The target, a NifB/NifX family molybdenum-iron cluster-binding protein from unclassified Theionarchaea: MKIGIPATGETLEAVIDPRFGRCKFFVIVDTDTMEVRAVSNSGGKAGEGAGIQAAQTLANEDVQAVIGANFGPNAFMTLKYANIKVYNGEGTVLQVIEQFKKGELQEMKGSNVPKKAGQFTR

The starting design, a minibinder of 64 residues: EEEEEEEERERRLRREFKRRFKEKLEKDGIFDLDDEEFERIFRIVFEVLRKRYGPRFIFAFLDV

Co-folded model of the target and the binder:
């Protein structure tokens, strides 16, 4: 599973950047292989909608989930409705990846949509 | 003829998804989107879901 993490650097030891749309990098980790790569986030070049642009960047990288501290409403909405799961996490990239693999992170819920599995069975 | 049917099916699929996506956003309490932001989000969501799940299943993600 590929996970995207907004980060202050390019490695597993980087600290999560609390700014999803305006972070310097997205670190992309494949949790099955532990392969790591990073992509730069150009951020504000698109003007308003930096969060939407960031979400598109991660969607283009085939990311299935994102772990971060704060998501603007447009960023969260784009990720959610594109069926990309959003988890809340703090610390380093490595720390949150390990917590994610252990099932220790909470999925962020949209203000208007319950996330109960029994409500939507597929 | 087949090309016309496919184009019409594509236009209908995109139009139906866009309408229902807008309704889904409103049901979820999302009213603070300008037209450009809505169009950008719609395109990303439609393209991602269609590519990953195919045209028959994209509406499942708009279920209330």
């Amino acid at each position: 599973m590929k996970i995207g993490i907004p980060a202050t650097g390019e490695t597993l030891e980087a600290v999560i950047d609390p700014r999803f749309g305006r972070c310097k990098f997205f670190v992309i980790v494949d949790t099955d292989t532990m392969e790591v790569r990073a992509v730069s986030n150009s951020g504000g070049k698109a003007g308003e909608g930096a969060g939407i642009q960031a979400a598109q960047t991660l969607a283009n990288e085939d990311v299935q989930a994102v772990i971060g501290a704060n998501f603007g409403p447009n960023a969260f909405m784009t990720l959610k409705y594109a069926n990309i799961k959003v988890y809340n996490g703090e610390g380093t990239v490595l720390q949150v990846i390990e917590q994610f693999k252990k099932g220790e992170l909470q999925e962020m819920k949209g203000s208007n949509v319950p996330k109960k599995a029994g409500q939507f069975t597929r | 003829e087949e090309e016309e049917e496919e184009e019409e099916r594509e236009r209908r699929l995109r139009r139906e998804f866009k309408r229902r996506f807008k309704e889904k956003l409103e049901k979820d309490g999302i009213f603070d989107l300008d037209d450009e932001e809505f169009e950008r989000i719609f395109r990303i969501v439609f393209e991602v879901l269609r590519k990953r799940y195919g045209p028959r299943f994209i509406f499942a993600f708009l279920d209330v």

The site is mostly helical. It offers the nonpolar surfaces of target Ile52, Ala59, Met77, Tyr81 and Ala82, along with polar Gln56, Asn74 and Thr78, while target loops supply Asp62 and Asn83. The starting binder gathers its first helix and the following loop around target Tyr81, lays its second helix across the site, and reaches target Asn83 with its third. All structures and outcomes here are computed predictions, and none has been measured experimentally. Each trial is compared with the current lead, the best design up to that point.

What does V45P/A60V/D63N/V64Q do to the starting design? It leaves the score about level, so the start remains the current lead. In the binder's second helix, Pro45 rests against target Tyr81 and Ala82 just as valine did. Proline usually strains a helix, but the retained packing may help it pass here. The other mutations lie near the binder's end, where Gln64 only grazes target Asn83. Elsewhere, gains and losses may offset each other: binder Glu47 finds a hydrogen bond to target Gln56, for example, while binder Phe61 leaves target Asn83.

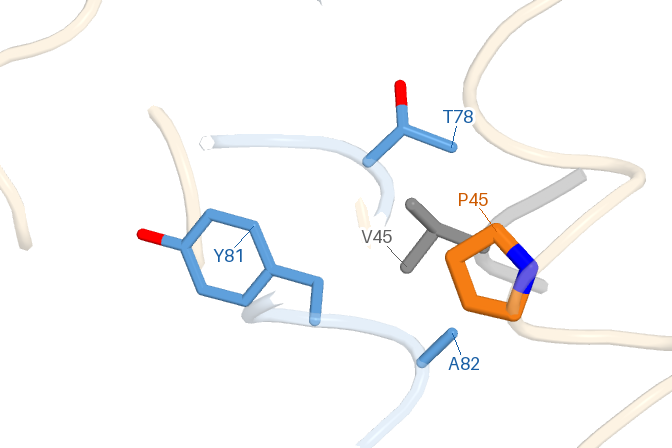
V45P is shown with target Thr78, Tyr81 and Ala82, with the old side chain gray, the new one orange and target residues blue. In every panel, a dashed line is a polar contact in that particular model; the text follows the consensus of the predictions, so the two can differ.

How does I30V/V45A/A60V/F61L fare? By the score it is far inferior, and it is set aside. The variant has no reliably predicted position on the target. Previously, binder Ile30 in the loop covered target Met77 and Tyr81, binder Val45 met target Tyr81 and Ala82, and binder Phe61 met target Asn83. Shrinking all three plausibly removes too much packing, though no single mutation can be blamed.

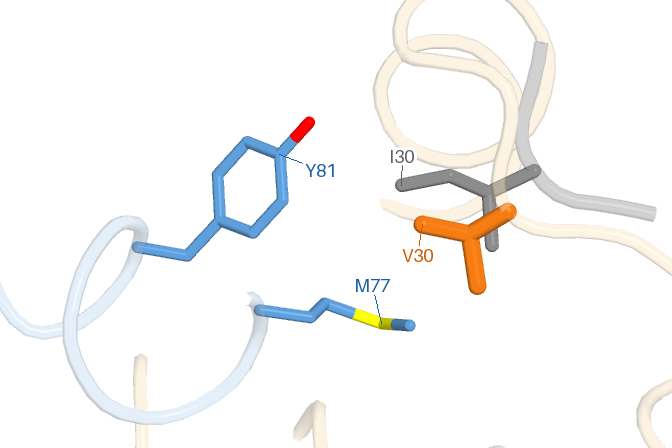
I30V appears beside target Met77 and Tyr81, with the variant laid onto the earlier design's pose.

What comes of E3D/K51R/F57G/V64Q? This variant is superior by the score and becomes the current lead. Lys51, in the binder's second helix, had no lasting partner, whereas Arg51 forms a salt bridge with target Asp62 and a hydrogen bond to the backbone of target Ala59. Arginine's broad, charged tip suits this double role. Binder Arg52 also pairs with target Asp62, while binder Val45 loses target Ala82. The other mutated positions make no stable target contact, so K51R is a plausible explanation, though it is not tested alone.

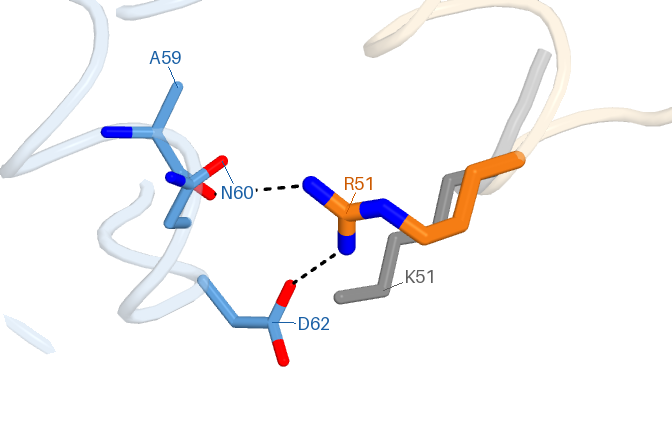
K51R is drawn with target Ala59, Asn60 and Asp62, with the old binder laid onto the new pose.

What happens with F61I, in the binder's third helix? The result is superior by the score, and the mutation is carried forward. Isoleucine lies against target Asn83 as phenylalanine did. Binder Gln64 now forms a hydrogen bond to that same asparagine, although binder Arg52 gives up its salt bridge with target Asp62. The smaller side chain may let the binder's end settle more comfortably against the target loop.

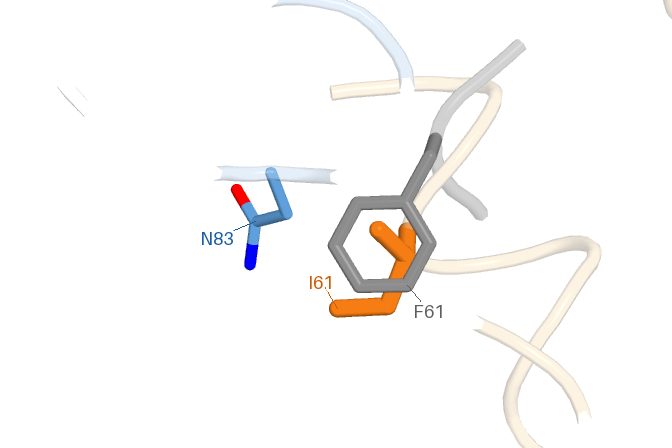
F61I is shown next to target Asn83.

How does R40Q, in the second helix, compare? The score is essentially unchanged, and the current lead stays. Binder Arg40 leaned on target Ile52, which the shorter, neutral glutamine only brushes. This suggests that neither arginine's charge nor its full reach is essential here.

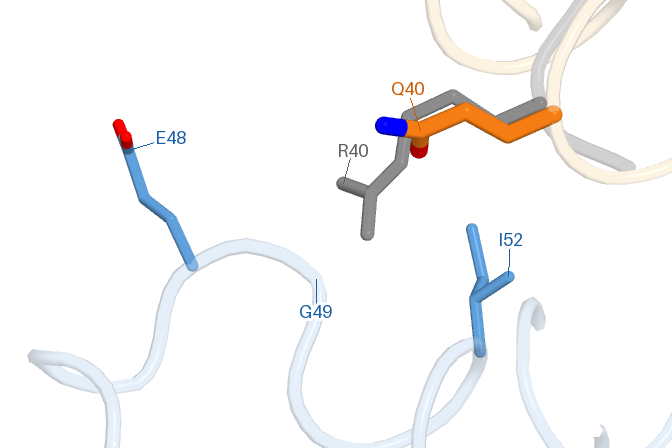
R40Q is shown with target Glu48, Gly49 and Ile52.

What is the effect of L25Y, in the first helix? It is inferior by the score and is not kept. In the current lead, binder Leu25 touches target Tyr81. Tyrosine keeps that contact and adds target Met77, which binder Phe21 and Ile41 now reach too. These added contacts do not explain the decline. Perhaps the larger ring and its hydroxyl fit poorly among the neighboring nonpolar side chains.

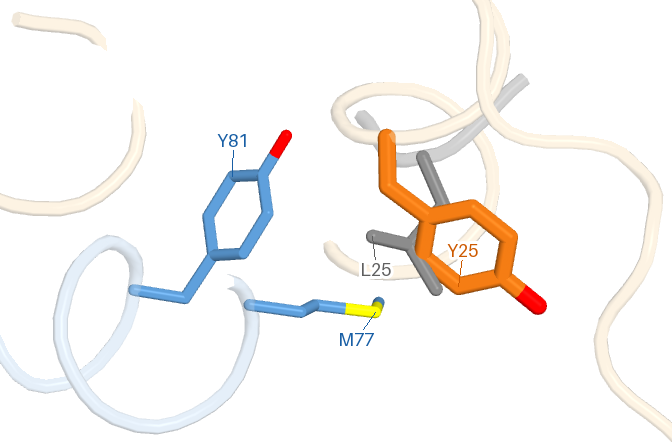
L25Y appears alongside target Met77 and Tyr81.

Where does F21N, also in the first helix, leave the design? It ends up far inferior by the score, so phenylalanine stays. The ring of binder Phe21 lay against target Tyr81, which the small, polar asparagine scarcely reaches. Binder Ile30 also loses that tyrosine, binder Ile44 loses target Thr78, and binder Gln64 loses its hydrogen bond to target Asn83. New contacts, including a salt bridge from binder Arg40 to target Glu48, do not make up the difference. The ring seems to organize packing beyond its own contact.

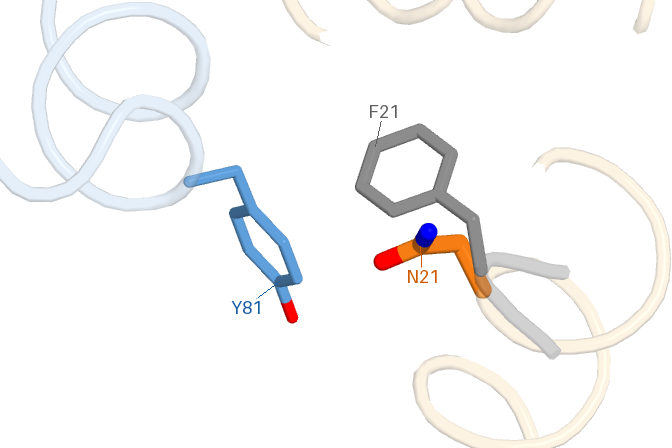
F21N is drawn beside target Tyr81.

What follows from D34E/R40Y/I44E? The variant is far inferior by the score and is dropped. In the binder's second helix, Ile44 sat against target Gln56 and Thr78, whereas Glu44 touches target Ile52 and hydrogen-bonds to target Thr78. Binder position 40 trades target Ile52 for Asn74, and binder Glu37 loses its hydrogen bond to that asparagine. Binder loop position 34 has no stable contact either way. Partly burying a charge at position 44 could be costly, but its effect cannot be separated from the others.

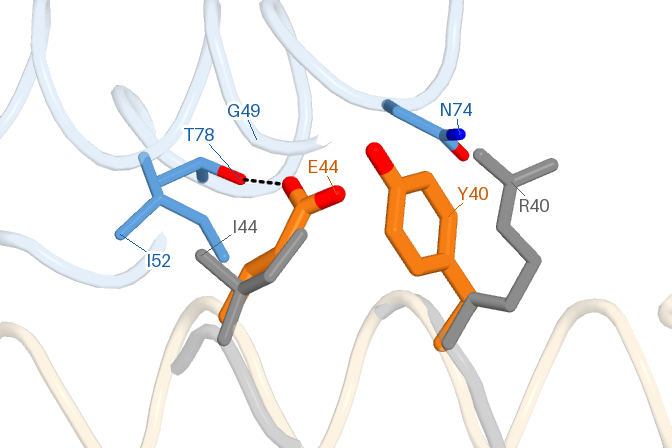
I44E and R40Y are shown with target Gly49, Ile52, Asn74 and Thr78, with the old binder laid onto the new pose.

How does the design respond to E1N/E36G/R40Q? It is superior by the score, and all three mutations enter the current lead. Binder Gln40 rests on target Ile52 as arginine did, while binder positions 1, at the chain's start, and 36, in the second helix, have no lasting target partner. The contacts do not account for the gain. Since R40Q alone made little difference, removing the two glutamates may matter, by itself or together with that mutation.

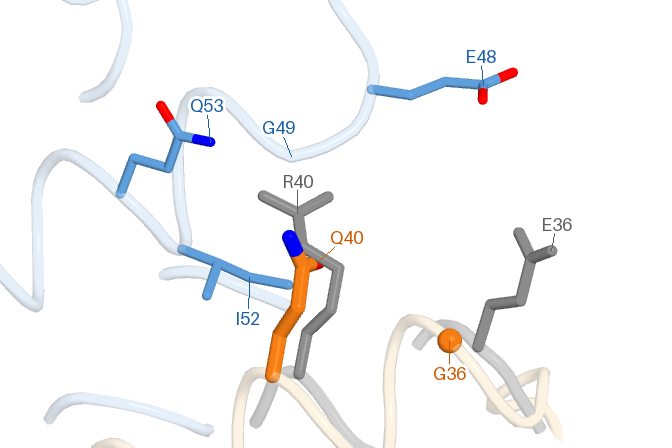
R40Q and E36G appear with target Glu48, Gly49, Ile52 and Gln53.

What does I58M do in the third helix? By the score it is on a par with the current lead, which is retained. Neither side chain at binder position 58 engages the target steadily, so exchanging one nonpolar residue for another plausibly changes little.

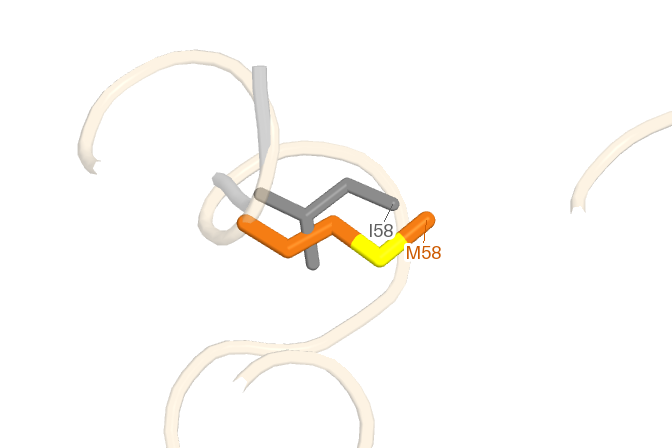
I58M is shown with no target residue near enough to draw.

How does I41Y/R43Q/Y53Q, all in the second helix, turn out? It proves far inferior by the score and is discarded. No dependable arrangement of the complex emerges. In the current lead, binder Ile41 meets target Ile52, binder Arg43 skims target Gln56, and binder Tyr53 hydrogen-bonds to target Asn83. Crowding at position 41 and the loss of tyrosine at 53 are both possible causes.

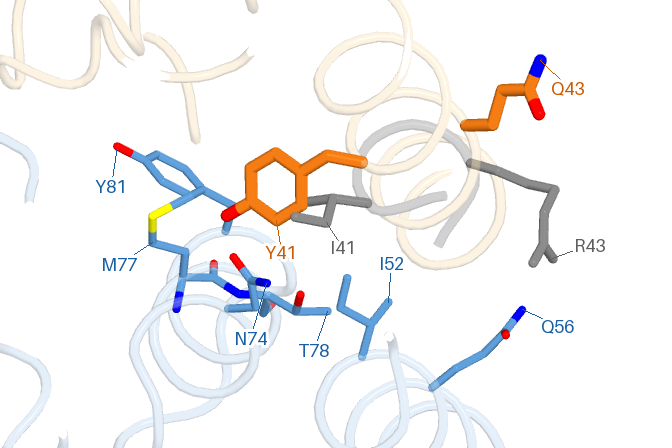
I41Y and R43Q are drawn among target Ile52, Gln56, Asn74, Met77, Thr78 and Tyr81.

What about L13E, in the first helix? The score marks it as inferior, and leucine is kept. Binder position 13 makes no stable target contact before or after, and a new contact between binder Leu25 and target Met77 offers no clear explanation. Leucine may support the binder's own fold in a way that charged glutamate cannot.

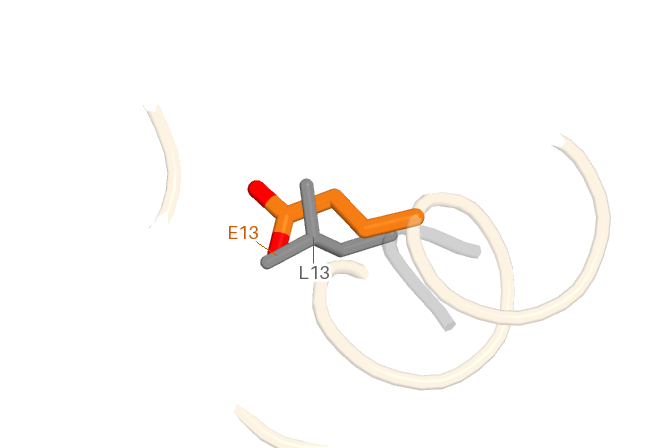
L13E is shown without target residues, as none lies close enough.

What results from F21Y/I41N/V45L? This combination is far inferior by the score, and the current lead stands. The variant's placement on the target is uncertain. Before the change, binder Phe21 and Val45 both pressed against target Tyr81, and binder Ile41 against target Ile52. Adding a hydroxyl, an amide and extra bulk to this nonpolar face probably disrupts its fit, though each mutation's share is unknown.

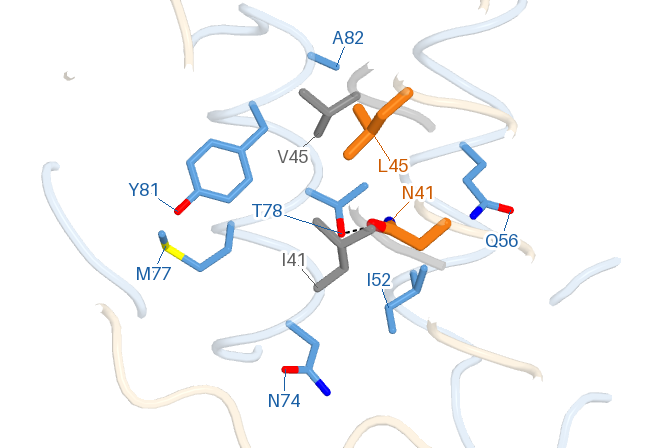
I41N and V45L appear with target Ile52, Gln56, Asn74, Met77, Thr78, Tyr81 and Ala82.

Where does I30Y/Q40N/I44W stand? By the score it is far inferior, and it goes no further. The prediction again fails to settle on a bound arrangement. Binder Ile30 had covered target Met77 and Tyr81, binder Gln40 had met target Ile52, and binder Ile44 had fitted among target Ile52, Gln56 and Thr78. Large aromatic rings may overfill the isoleucines' spaces, and the shorter side chain at 40 could also contribute.

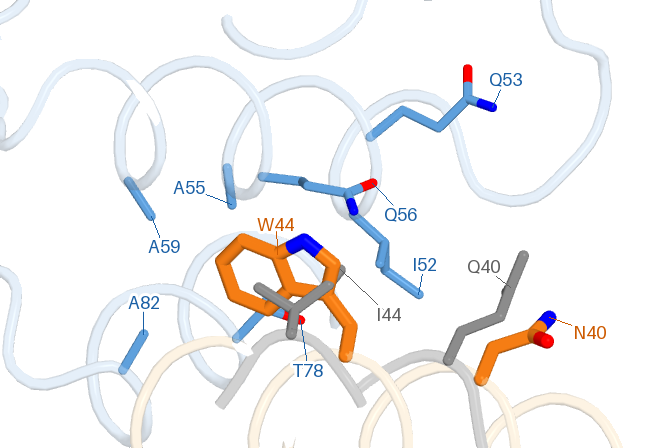
I44W and Q40N are shown with nearby target residues, including Ile52, Gln56, Ala59, Thr78 and Ala82.

How does K22R, in the first helix, fare? It is about equal by the score and is not adopted. Both side chains are positive, and neither holds a target contact. Binder Arg52 loses a hydrogen bond to the backbone of target Ala59, apparently at little cost.

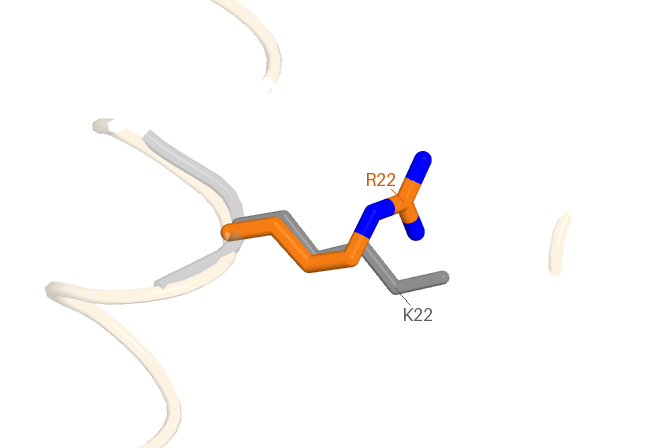
K22R is shown with no target residue within drawing range.

What happens with Y53L, in the second helix? The variant is far inferior by the score, so tyrosine remains. Binder Tyr53 formed a hydrogen bond with target Asn83, while leucine, shorter and lacking a hydroxyl, makes no lasting target contact. This single mutation suggests that the bond is important, although the aromatic ring may also contribute. It also makes Y53Q a more likely contributor to the earlier decline with I41Y/R43Q/Y53Q.

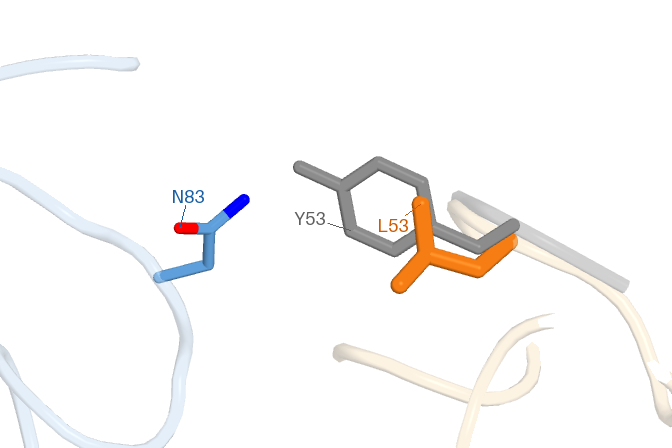
Y53L is drawn next to target Asn83.

What is the effect of L49I, in the same helix? It is inferior by the score and is not carried forward. Both side chains at binder position 49 lie against target Ala82, so the contacts leave the difference unexplained. Isoleucine branches closer to the backbone and favors helices less than leucine does, which may impair the fit.

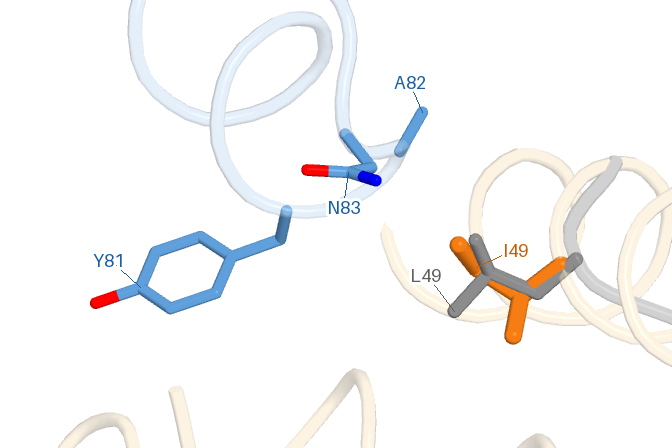
L49I appears with target Tyr81, Ala82 and Asn83.

The best design overall combines E3D/K51R/F57G/V64Q, F61I and E1N/E36G/R40Q. It is far superior to the start by the score, and its interface is predicted with confidence.

Its sequence is: NEDEEEEERERRLRREFKRRFKEKLEKDGIFDLDDGEFEQIFRIVFEVLRRRYGPRGIFAILDQ

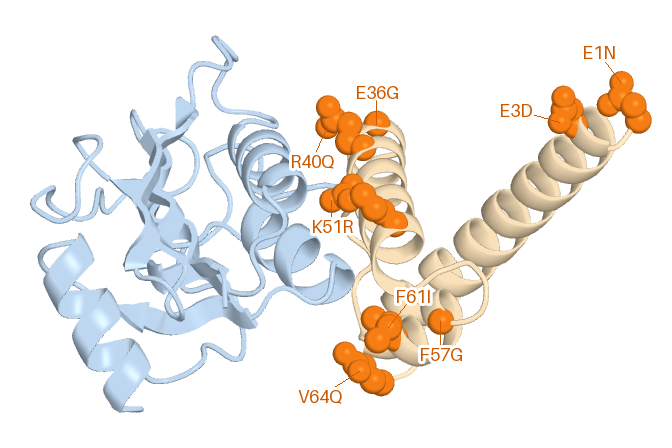
The whole final complex shows the target in pale blue and the binder in pale orange, with side chains that differ from the start as orange spheres.

Against this target, the predictions favor a closely fitted nonpolar core. Binder Phe21, Lys24, Leu25, Ile30 and Val45 surround target Tyr81, and binder Asp28 hydrogen-bonds to it. Binder Ile30 and Leu33 cover target Met77, binder Ile41 and Ile44 meet target Ile52, and binder Val48 and Leu49 meet target Ala82. Single mutations support phenylalanine at binder position 21 and leucine at 25 and 49, while the case for isoleucine at 30, 41 and 44 rests on combined changes.

Around that core, the predictions favor polar side chains long enough to reach the target's loops. Binder Tyr53 and Gln64 hydrogen-bond to target Asn83, against which isoleucine at binder position 61 is preferred to phenylalanine. Binder Arg51 pairs with target Asp62, binder Arg51 and Arg52 bond to the target backbone, and binder Asp32 and Glu37 form salt bridges with target Lys115, though no trial mutates those two acids. Binder position 40 accepts arginine or glutamine. For predicted binding, avoid trading away binder Phe21 or Tyr53 or placing glutamate at binder position 13, and be wary of adding bulk or polarity to the core, even when doing so creates new contacts.